# Substitutions in a minibinder against a PAC domain-containing protein

The binder covers a face of β-strands on a PAC domain-containing protein from a hydrothermal vent metagenome. Two of its helices lie across aromatic and aliphatic side chains, with polar and charged residues nearby. All structures and effects on binding here are computed, and none has been tested by experiment.

Target sequence: MLQGGGEAVISRRLSMAGGKNFGAAAFRESAITIIDPEGVIVDSRGPLEEFFALGEGELAEKNWFELFVTEQEVAGLKADIEGLKANSAFSFISDYKATNKVFQWYGFVFMDADGKRRIAFTIEDVSDCKELGRQLEKYMVELERMTRAQSSRELRMDEMRRKIGELEKSLVHCKGMGRA

Starting binder, 67 residues: MSSLKEWEEYEKKAKGPLYILIKIIRALLEELEATEDEEEKKKIEKYLEILMKEGRPMRKQAEEEER

Folding the sequences together gives this model.
């Protein structure tokens, strides 16, 4: 069995127009998209169409790279994925400004029953985890400033340390990509 | 085929590439539970068979080796 997937971590920020989220349906965890090596969607299930305001079946007529990746990044991402061996795993983060959402994509390259190369994707909304991480970084920077500037408000520093502790506990939960 | 709850427990322990594969398997298991059409269920089950072979390769081998 090939083990190359663990070294193929793709970290990218993507920009894409469109997509709306109307609450609880956006928190379903079971969005599955399967593409061929050219990016053509051969199977799609779950709420992905709701995120991007597409009609039923429109994903099957579209190219995954064209829907979800900016033109400037398509060639690089496609080449990274094409370089992966079968049974390789990879992931990347996408930032969709129109919806103010951040998604983690999980991908796996496999050979289907007919011997054709496929890439399976699932997606998780990690907007809350990214916001918690941003807040943690903000408080850590502020705490560092106060410490260096000989802070005159030790109670405020203690409050920020407590907040950092709370956010770090919440981020451990986000390692499993759950919904906080 | 293994249950969704069994794979949720594997997800809690997995890291790296195995974690990614388990996330995809769990998502397919959720879709399998949500799907009522028999033909669509069969498609999902075929994906699961392929992917579960990669995620738990020793599960089947360990049972055979311990006989």
């Amino acid at each position: 069995m090939l083990q190359g997937g663990g070294e193929a971590v793709i970290s990218r920020r993507l920009s894409m127009a469109g997509g709306k989220n109307f609450g609880a349906a956006a928190f379903r965890e079971s969005a599955i998209t399967i593409i061929d090596p050219e990016g053509v969607i051969v199977d799609s299930r779950g709420p992905l169409e709701e995120f991007f305001a597409l009609g039923e079946g429109e994903l099957a007529e579209k190219n995954w790279f064209e829907l979800f990746v900016t033109e400037q990044e398509v060639a690089g991402l496609k080449a990274d994925i094409e370089g992966l061996k079968a049974n390789s795993a990879f992931s990347f983060i996408s930032d969709y400004k129109a919806t103010n959402k951040v998604f983690q994509w999980y991908g796996f390259v496999f050979m289907d029953a007919d011997g054709k190369r496929r890439i399976a994707f699932t997606i998780e909304d990690v907007s809350d985890c990214k916001e918690l991480g941003r807040q943690l970084e903000k408080y850590m920077v502020e705490l560092e400033r106060m410490t260096r500037a000989q802070s005159s408000r030790e109670l405020r520093m203690d409050e920020m340390r407590r907040k950092i502790g709370e956010l770090e506990k919440s981020l451990v939960h986000c390692k499993g990509m759950g919904r906080a | 085929m293994s249950s969704l709850k069994e794979w949720e427990e594997y997800e809690k322990k997995a890291k790296g590439p195995l974690y990614i594969l388990i996330k995809i398997i769990r998502a397919l298991l959720e879709e399998l539970e949500a799907t009522e059409d028999e033909e669509e269920k069969k498609k999902i089950e075929k994906y699961l068979e392929i992917l579960m072979k990669e995620g738990r390769p020793m599960r089947k081998q360990a049972e055979e080796e311990e006989r």

Each step alters the running best, initially the starting binder. Substituted positions always belong to the binder.

1. E to L at position 40 replaces a salt-bridge partner of target R45, and Y to R at position 47 replaces a ring that touches target I34 and F110 and hydrogen-bonds to D43. Predicted affinity is far lower, and no reliable pose emerges. A charge may be poorly tolerated beside those hydrophobic residues.

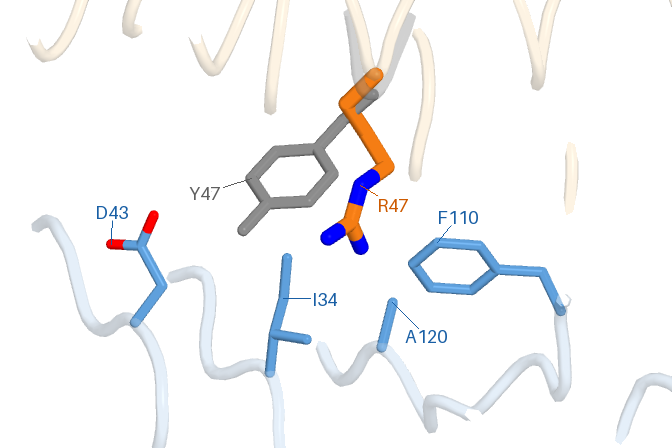
Y to R at position 47, overlaid on the earlier pose, with the old side chain gray, the new orange, and target I34, D43 and F110 blue. These views use one predicted model apiece and draw its polar contacts as dashes; only those that persist from model to model count as bonds in the text.

2. I to Y at position 24 alters a residue nestled against target G107, F108, A120 and T122, while E to F at position 40 removes the charge facing R45. The result is much lower predicted affinity, with the binder's placement uncertain. Tyrosine may be too large for this site.

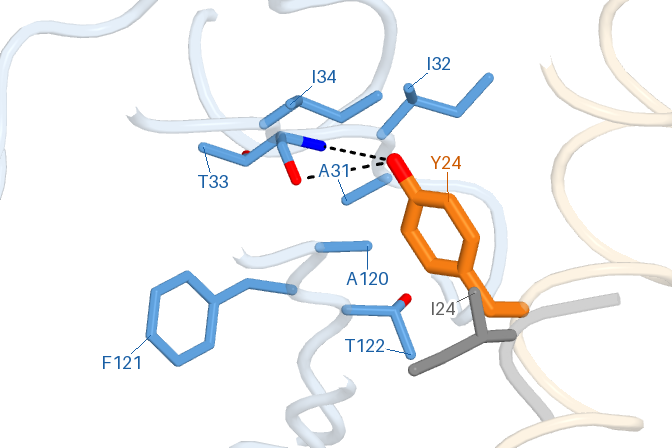
I to Y at position 24, near target I32, A120 and T122.

3. E to H at position 31 changes a contact with target S30 and R45, and I to V at position 50 shortens one with F110 and D112. Predicted affinity is higher, and both substitutions are carried forward. H31 hydrogen-bonds to the target's S30 backbone and rests against R45, while V50 meets target A113. Removing an acid near target E29 may help, though neither substitution is tested alone.

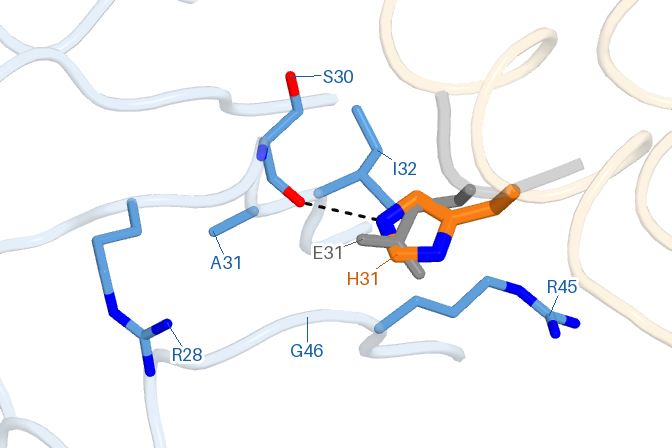
E to H at position 31, near target S30, I32 and R45.

4. H to Y at position 31 enlarges the ring beside target S30 and R45, and E to K at position 40 reverses the charge paired with R45. This pair lowers predicted affinity. Y31 hydrogen-bonds to target D43 and the S44 backbone instead of S30, and K40 only grazes D43. The new bonds may not repay those lost.

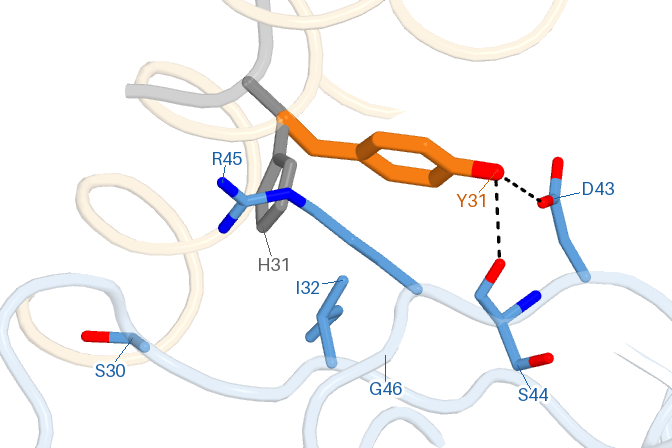
H to Y at position 31, near target S30, D43 and S44.

5. G to D at position 16 alters a loop residue with no lasting target contact, and E to I at position 54 removes a hydrogen-bond partner of target N87. Predicted affinity is about the same, so neither is kept. The pose shifts and I54 touches target N87 and F108, perhaps trading polar bonding for hydrophobic contact.

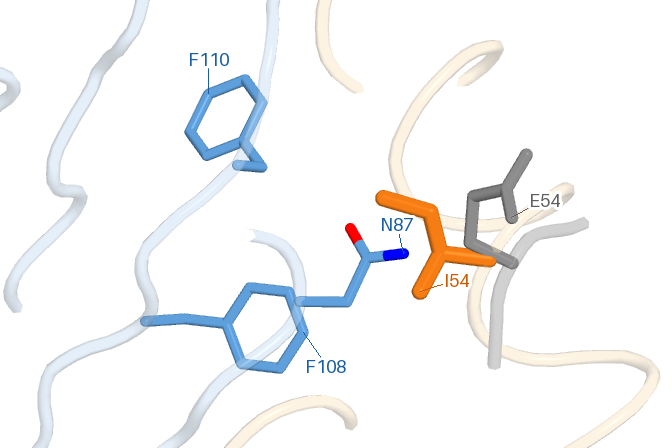
E to I at position 54, near target N87 and F108, with the old binder overlaid on the new pose.

6. L to H at position 51 changes a residue lying against target F108 and F110, while Q to Y at position 61 falls outside the interface. Predicted affinity comes out far lower. H51 still touches both rings and Y61 makes no steady contact, so the likely cost is burying a polar group on a hydrophobic patch.

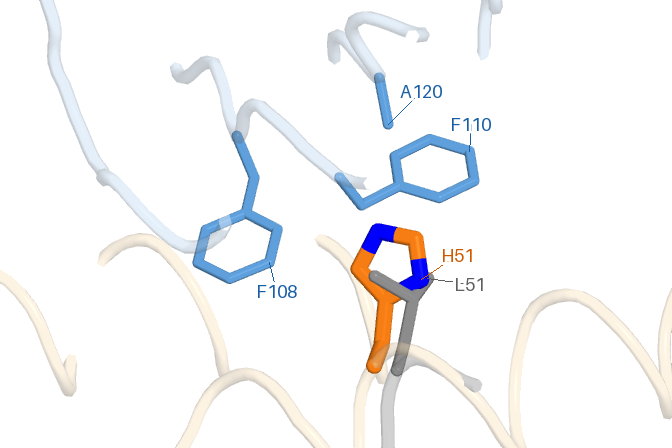
L to H at position 51, near target F108 and F110.

7. E to K at position 30 replaces a hydrogen-bond partner of target S30, and Y to F at position 47 takes the hydroxyl from the ring on I34, D43 and F110. The variant has lower predicted affinity. F47 keeps those neighbors, but K30 scarcely reaches target S30, and binder R26 also loses its bond there. Reduced hydrogen-bonding capacity at either site could be responsible.

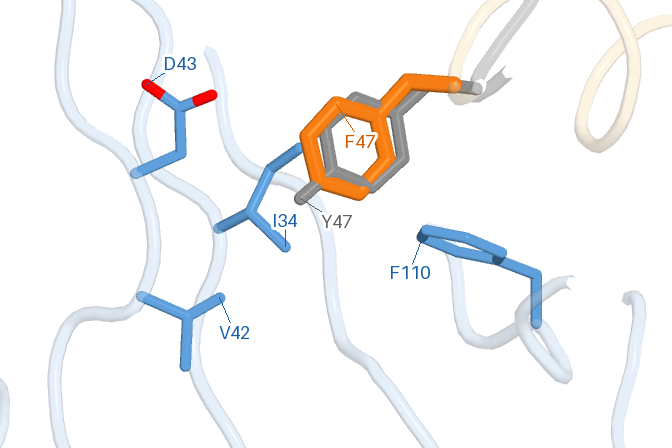
Y to F at position 47, near target I34, D43 and F110.

8. Y to W at position 47 enlarges that same ring, and M to R at position 58 replaces a contact with target F108. Predicted affinity is higher, making this the running best. W47 adds target V42, D112 and R118 and hydrogen-bonds to D43, while binder K46 gains a salt bridge to target D114. R58 has no steady partner, so the broad indole, with its NH donor, is the likelier contributor.

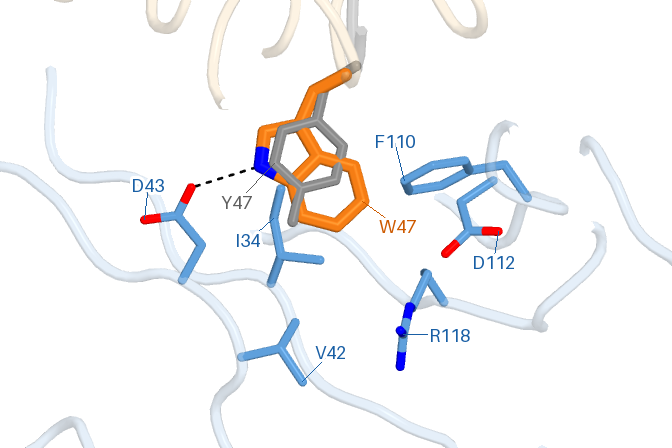
Y to W at position 47, near target V42, D43, F110 and R118.

9. P to L at position 17 changes a neighbor of target E7, and L to I at position 28 reshapes a contact with I32. Much lower predicted affinity follows. L17 reaches more of the target and I28 still meets I32, but binder K46 loses target A113 and D114. Altered helix geometry is possible, though the contacts do not explain so large a drop.

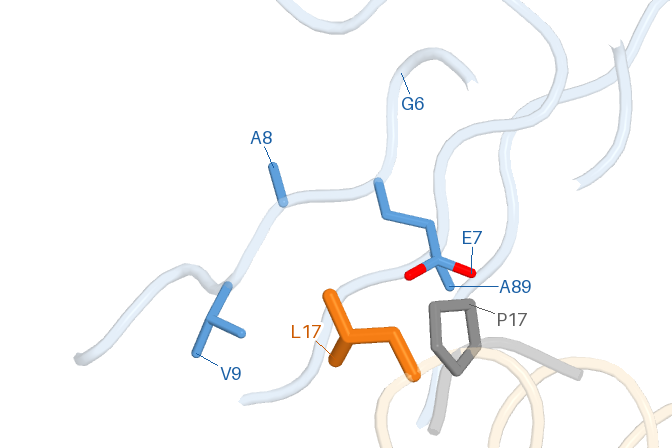
P to L at position 17, near target E7, V9 and A89.

10. L to Y at position 21 and L to F at position 51 replace leucines touching target F108 and, for position 51, F110. Predicted affinity is lower. Both rings keep those partners, but binder I24 loses target G107 and T122, suggesting that the extra bulk disturbs neighboring packing.

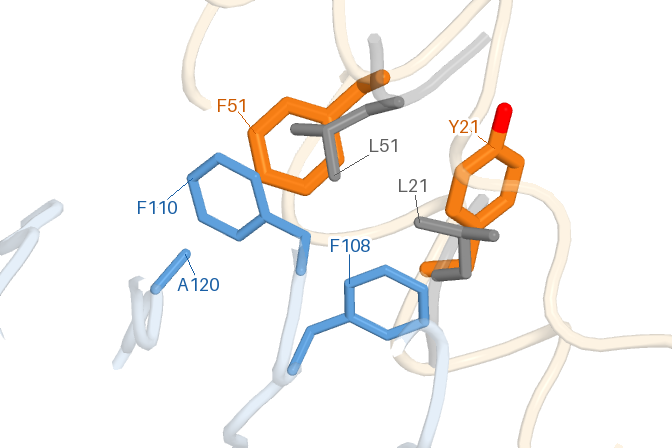
L to Y at position 21 and L to F at position 51, near target F108 and F110.

11. E to K at position 30 and E to Q at position 40 replace acids bonded to target S30 and R45, respectively. Predicted affinity is essentially unchanged, and the running best stands. K30 only brushes S30, while Q40 hydrogen-bonds to R45. Neither charge appears essential, which points toward the missing hydroxyl as the cost in step 7.

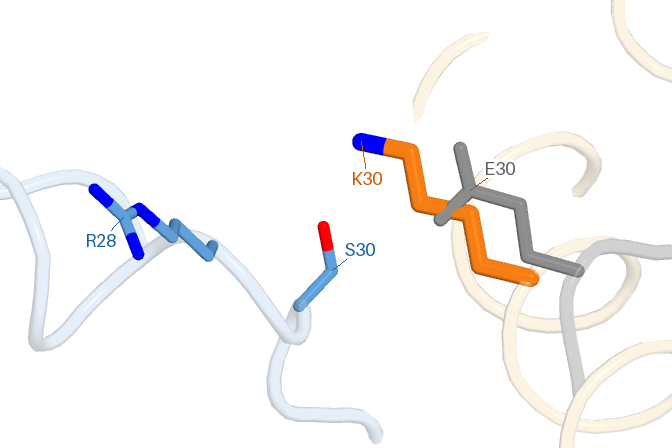
E to K at position 30, near target R28 and S30.

12. L to F at position 21 enlarges a contact with target F108, and E to D at position 30 shortens the side chain bonded to S30. Together they lower predicted affinity. The pose shifts, D30 hardly reaches its partner, and binder I24 exchanges target G107 and F108 for F121. A ring at position 21 may again be displacing its neighbor.

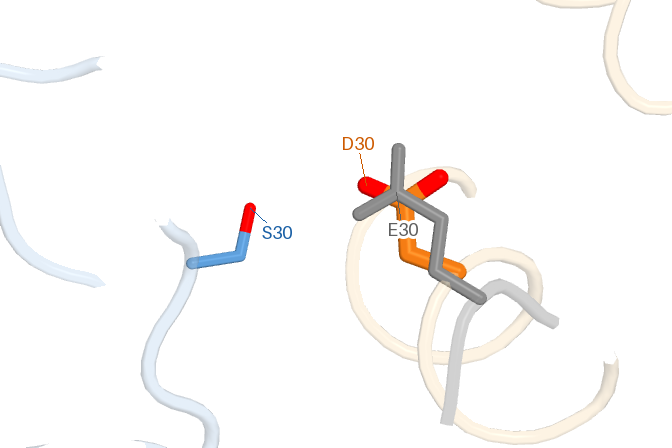
E to D at position 30, near target S30.

13. K to L at position 23 replaces a residue that touches target Y106 and pairs with E124, and H to K at position 31 replaces the ring beside S30 and R45. Predicted affinity holds about level, and neither is kept. L23 retains target Y106, while K31 keeps the S30 backbone bond and pairs with target E29. One salt bridge may offset the other.

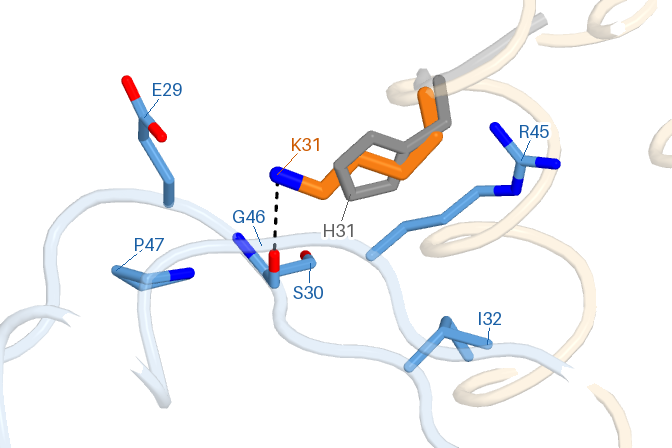
H to K at position 31, near target E29, S30 and R45.

14. I to Y at position 44 changes a contact with target R45, and K to Y at position 46 replaces the lysine touching A113 and paired with D114. Here predicted affinity is lower. The tyrosines hydrogen-bond to target R45 and D114, but those bonds may not compensate for added bulk and the lost salt bridge.

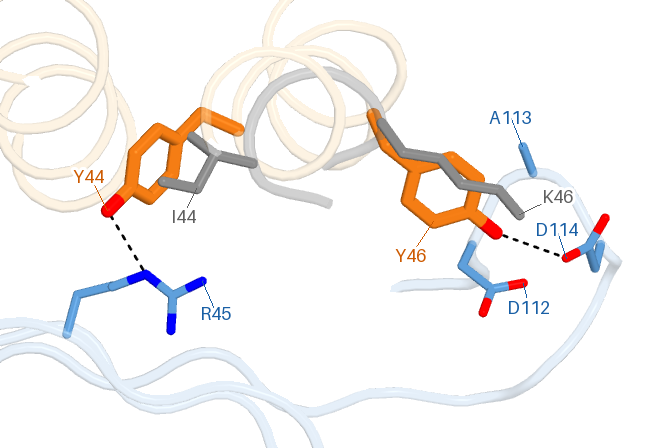
I to Y at position 44 and K to Y at position 46, near target R45 and D114.

15. K to R at position 43 changes a residue that grazes target D43 and R45, and R to M at position 59 changes one with no steady contact. Predicted affinity is higher, and both join the running best. R43 sits near the like-charged target R45, and M59 stays off the interface, so their contacts do not explain the gain. A new hydrogen bond from binder R58 to the target's N87 backbone may contribute.

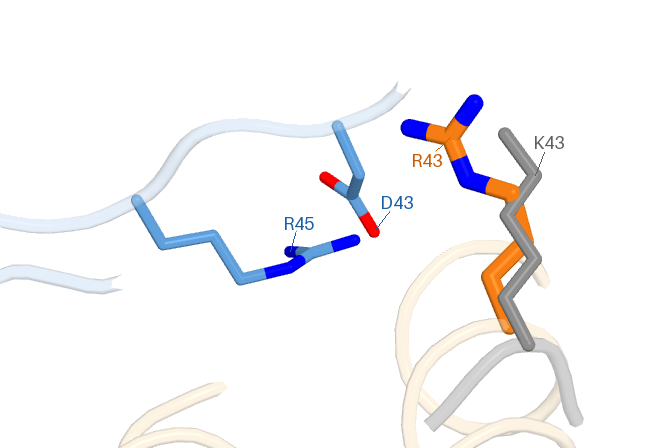
K to R at position 43, near target D43 and R45.

16. I to A at position 24 trims the residue on target G107, F108, A120 and T122, and H to Q at position 31 replaces the ring beside E29, S30 and R45. Little changes in predicted affinity, and the running best stays. A24 makes only faint contact, while Q31 hydrogen-bonds to target S30 and the G46 backbone, possibly balancing the lost packing.

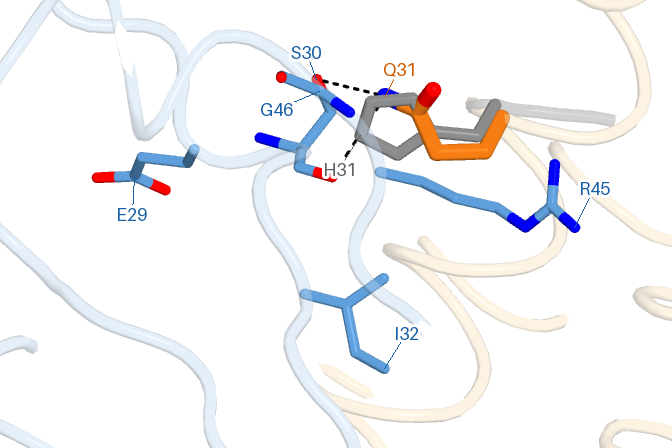
H to Q at position 31, near target S30, R45 and G46.

17. Y to I at position 19 removes a ring resting on target Y106 and M177, and L to F at position 21 adds one beside F108. Predicted affinity ends up lower. I19 has no lasting contact, and although F21 keeps target F108, binder I24 again slips from G107 and F108. Either loss could matter.

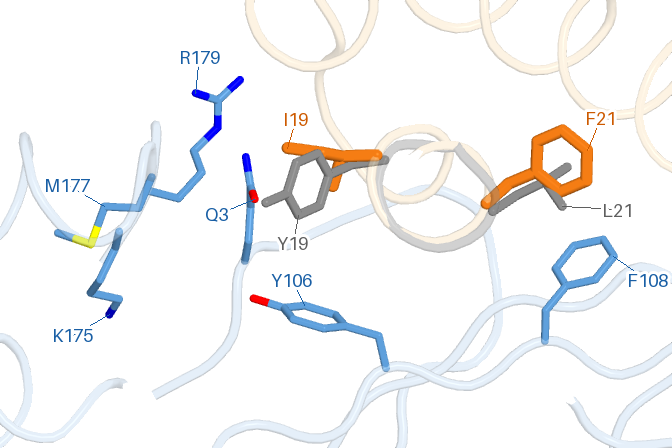
Y to I at position 19 and L to F at position 21, near target Y106, F108 and M177.

18. P to F at position 17 enlarges a residue skimming target E7 and A89, and W to Y at position 47 shrinks the ring on I34, V42, D43 and F110. The pair gives lower predicted affinity. F17 gains contacts and Y47 still bonds to target D43, but it loses V42, and binder K46 loses target D114. This is consistent with a preference for tryptophan, though removing proline may also cost.

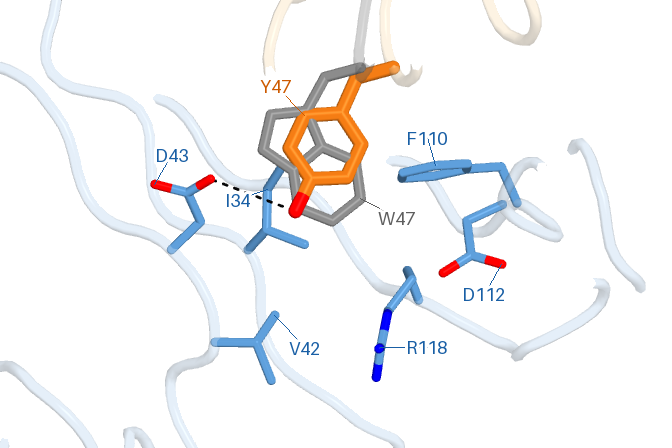
W to Y at position 47, near target V42, D43 and F110.

The best design comes from step 15, with far higher predicted affinity than the start. It carries H31, R43, W47, V50, R58 and M59.

Final sequence: MSSLKEWEEYEKKAKGPLYILIKIIRALLEHLEATEDEEEKKRIEKWLEVLMKEGRPRMKQAEEEER

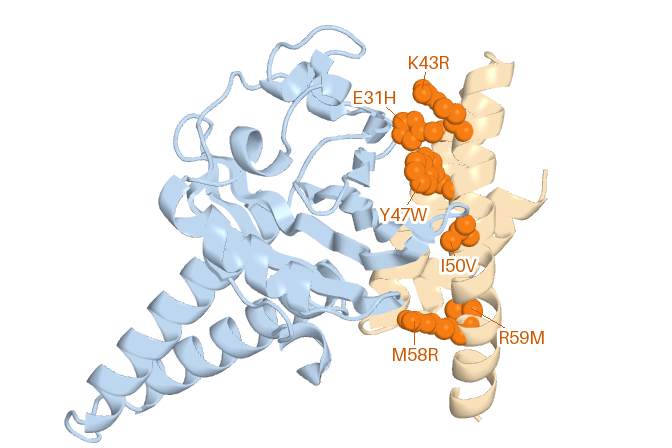
The final complex, with the target pale blue, the binder pale orange, and side chains that differ from the start as orange spheres.

The predictions favor an aliphatic center, with binder L21, I24 and L51 covering the patch around target F108 and F110. Beside it, they favor tryptophan at position 47, which spans target I34, V42 and F110 while donating a hydrogen bond to D43. Binder Y19 and I20 cover target Y106, and binder A27 and L28 cover target I32.

At the rim, the favored designs have a polar residue at position 31 bonded to the target's S30 backbone, lysine at 46 facing target D114, and glutamate or glutamine at 40 facing target R45. The predictions disfavor rings at binder positions 21, 24 and 51, arginine at 47, and replacing proline at 17. Because substitutions come in pairs, these preferences are inferences, firmest where a pattern recurs, as with leucine at position 21.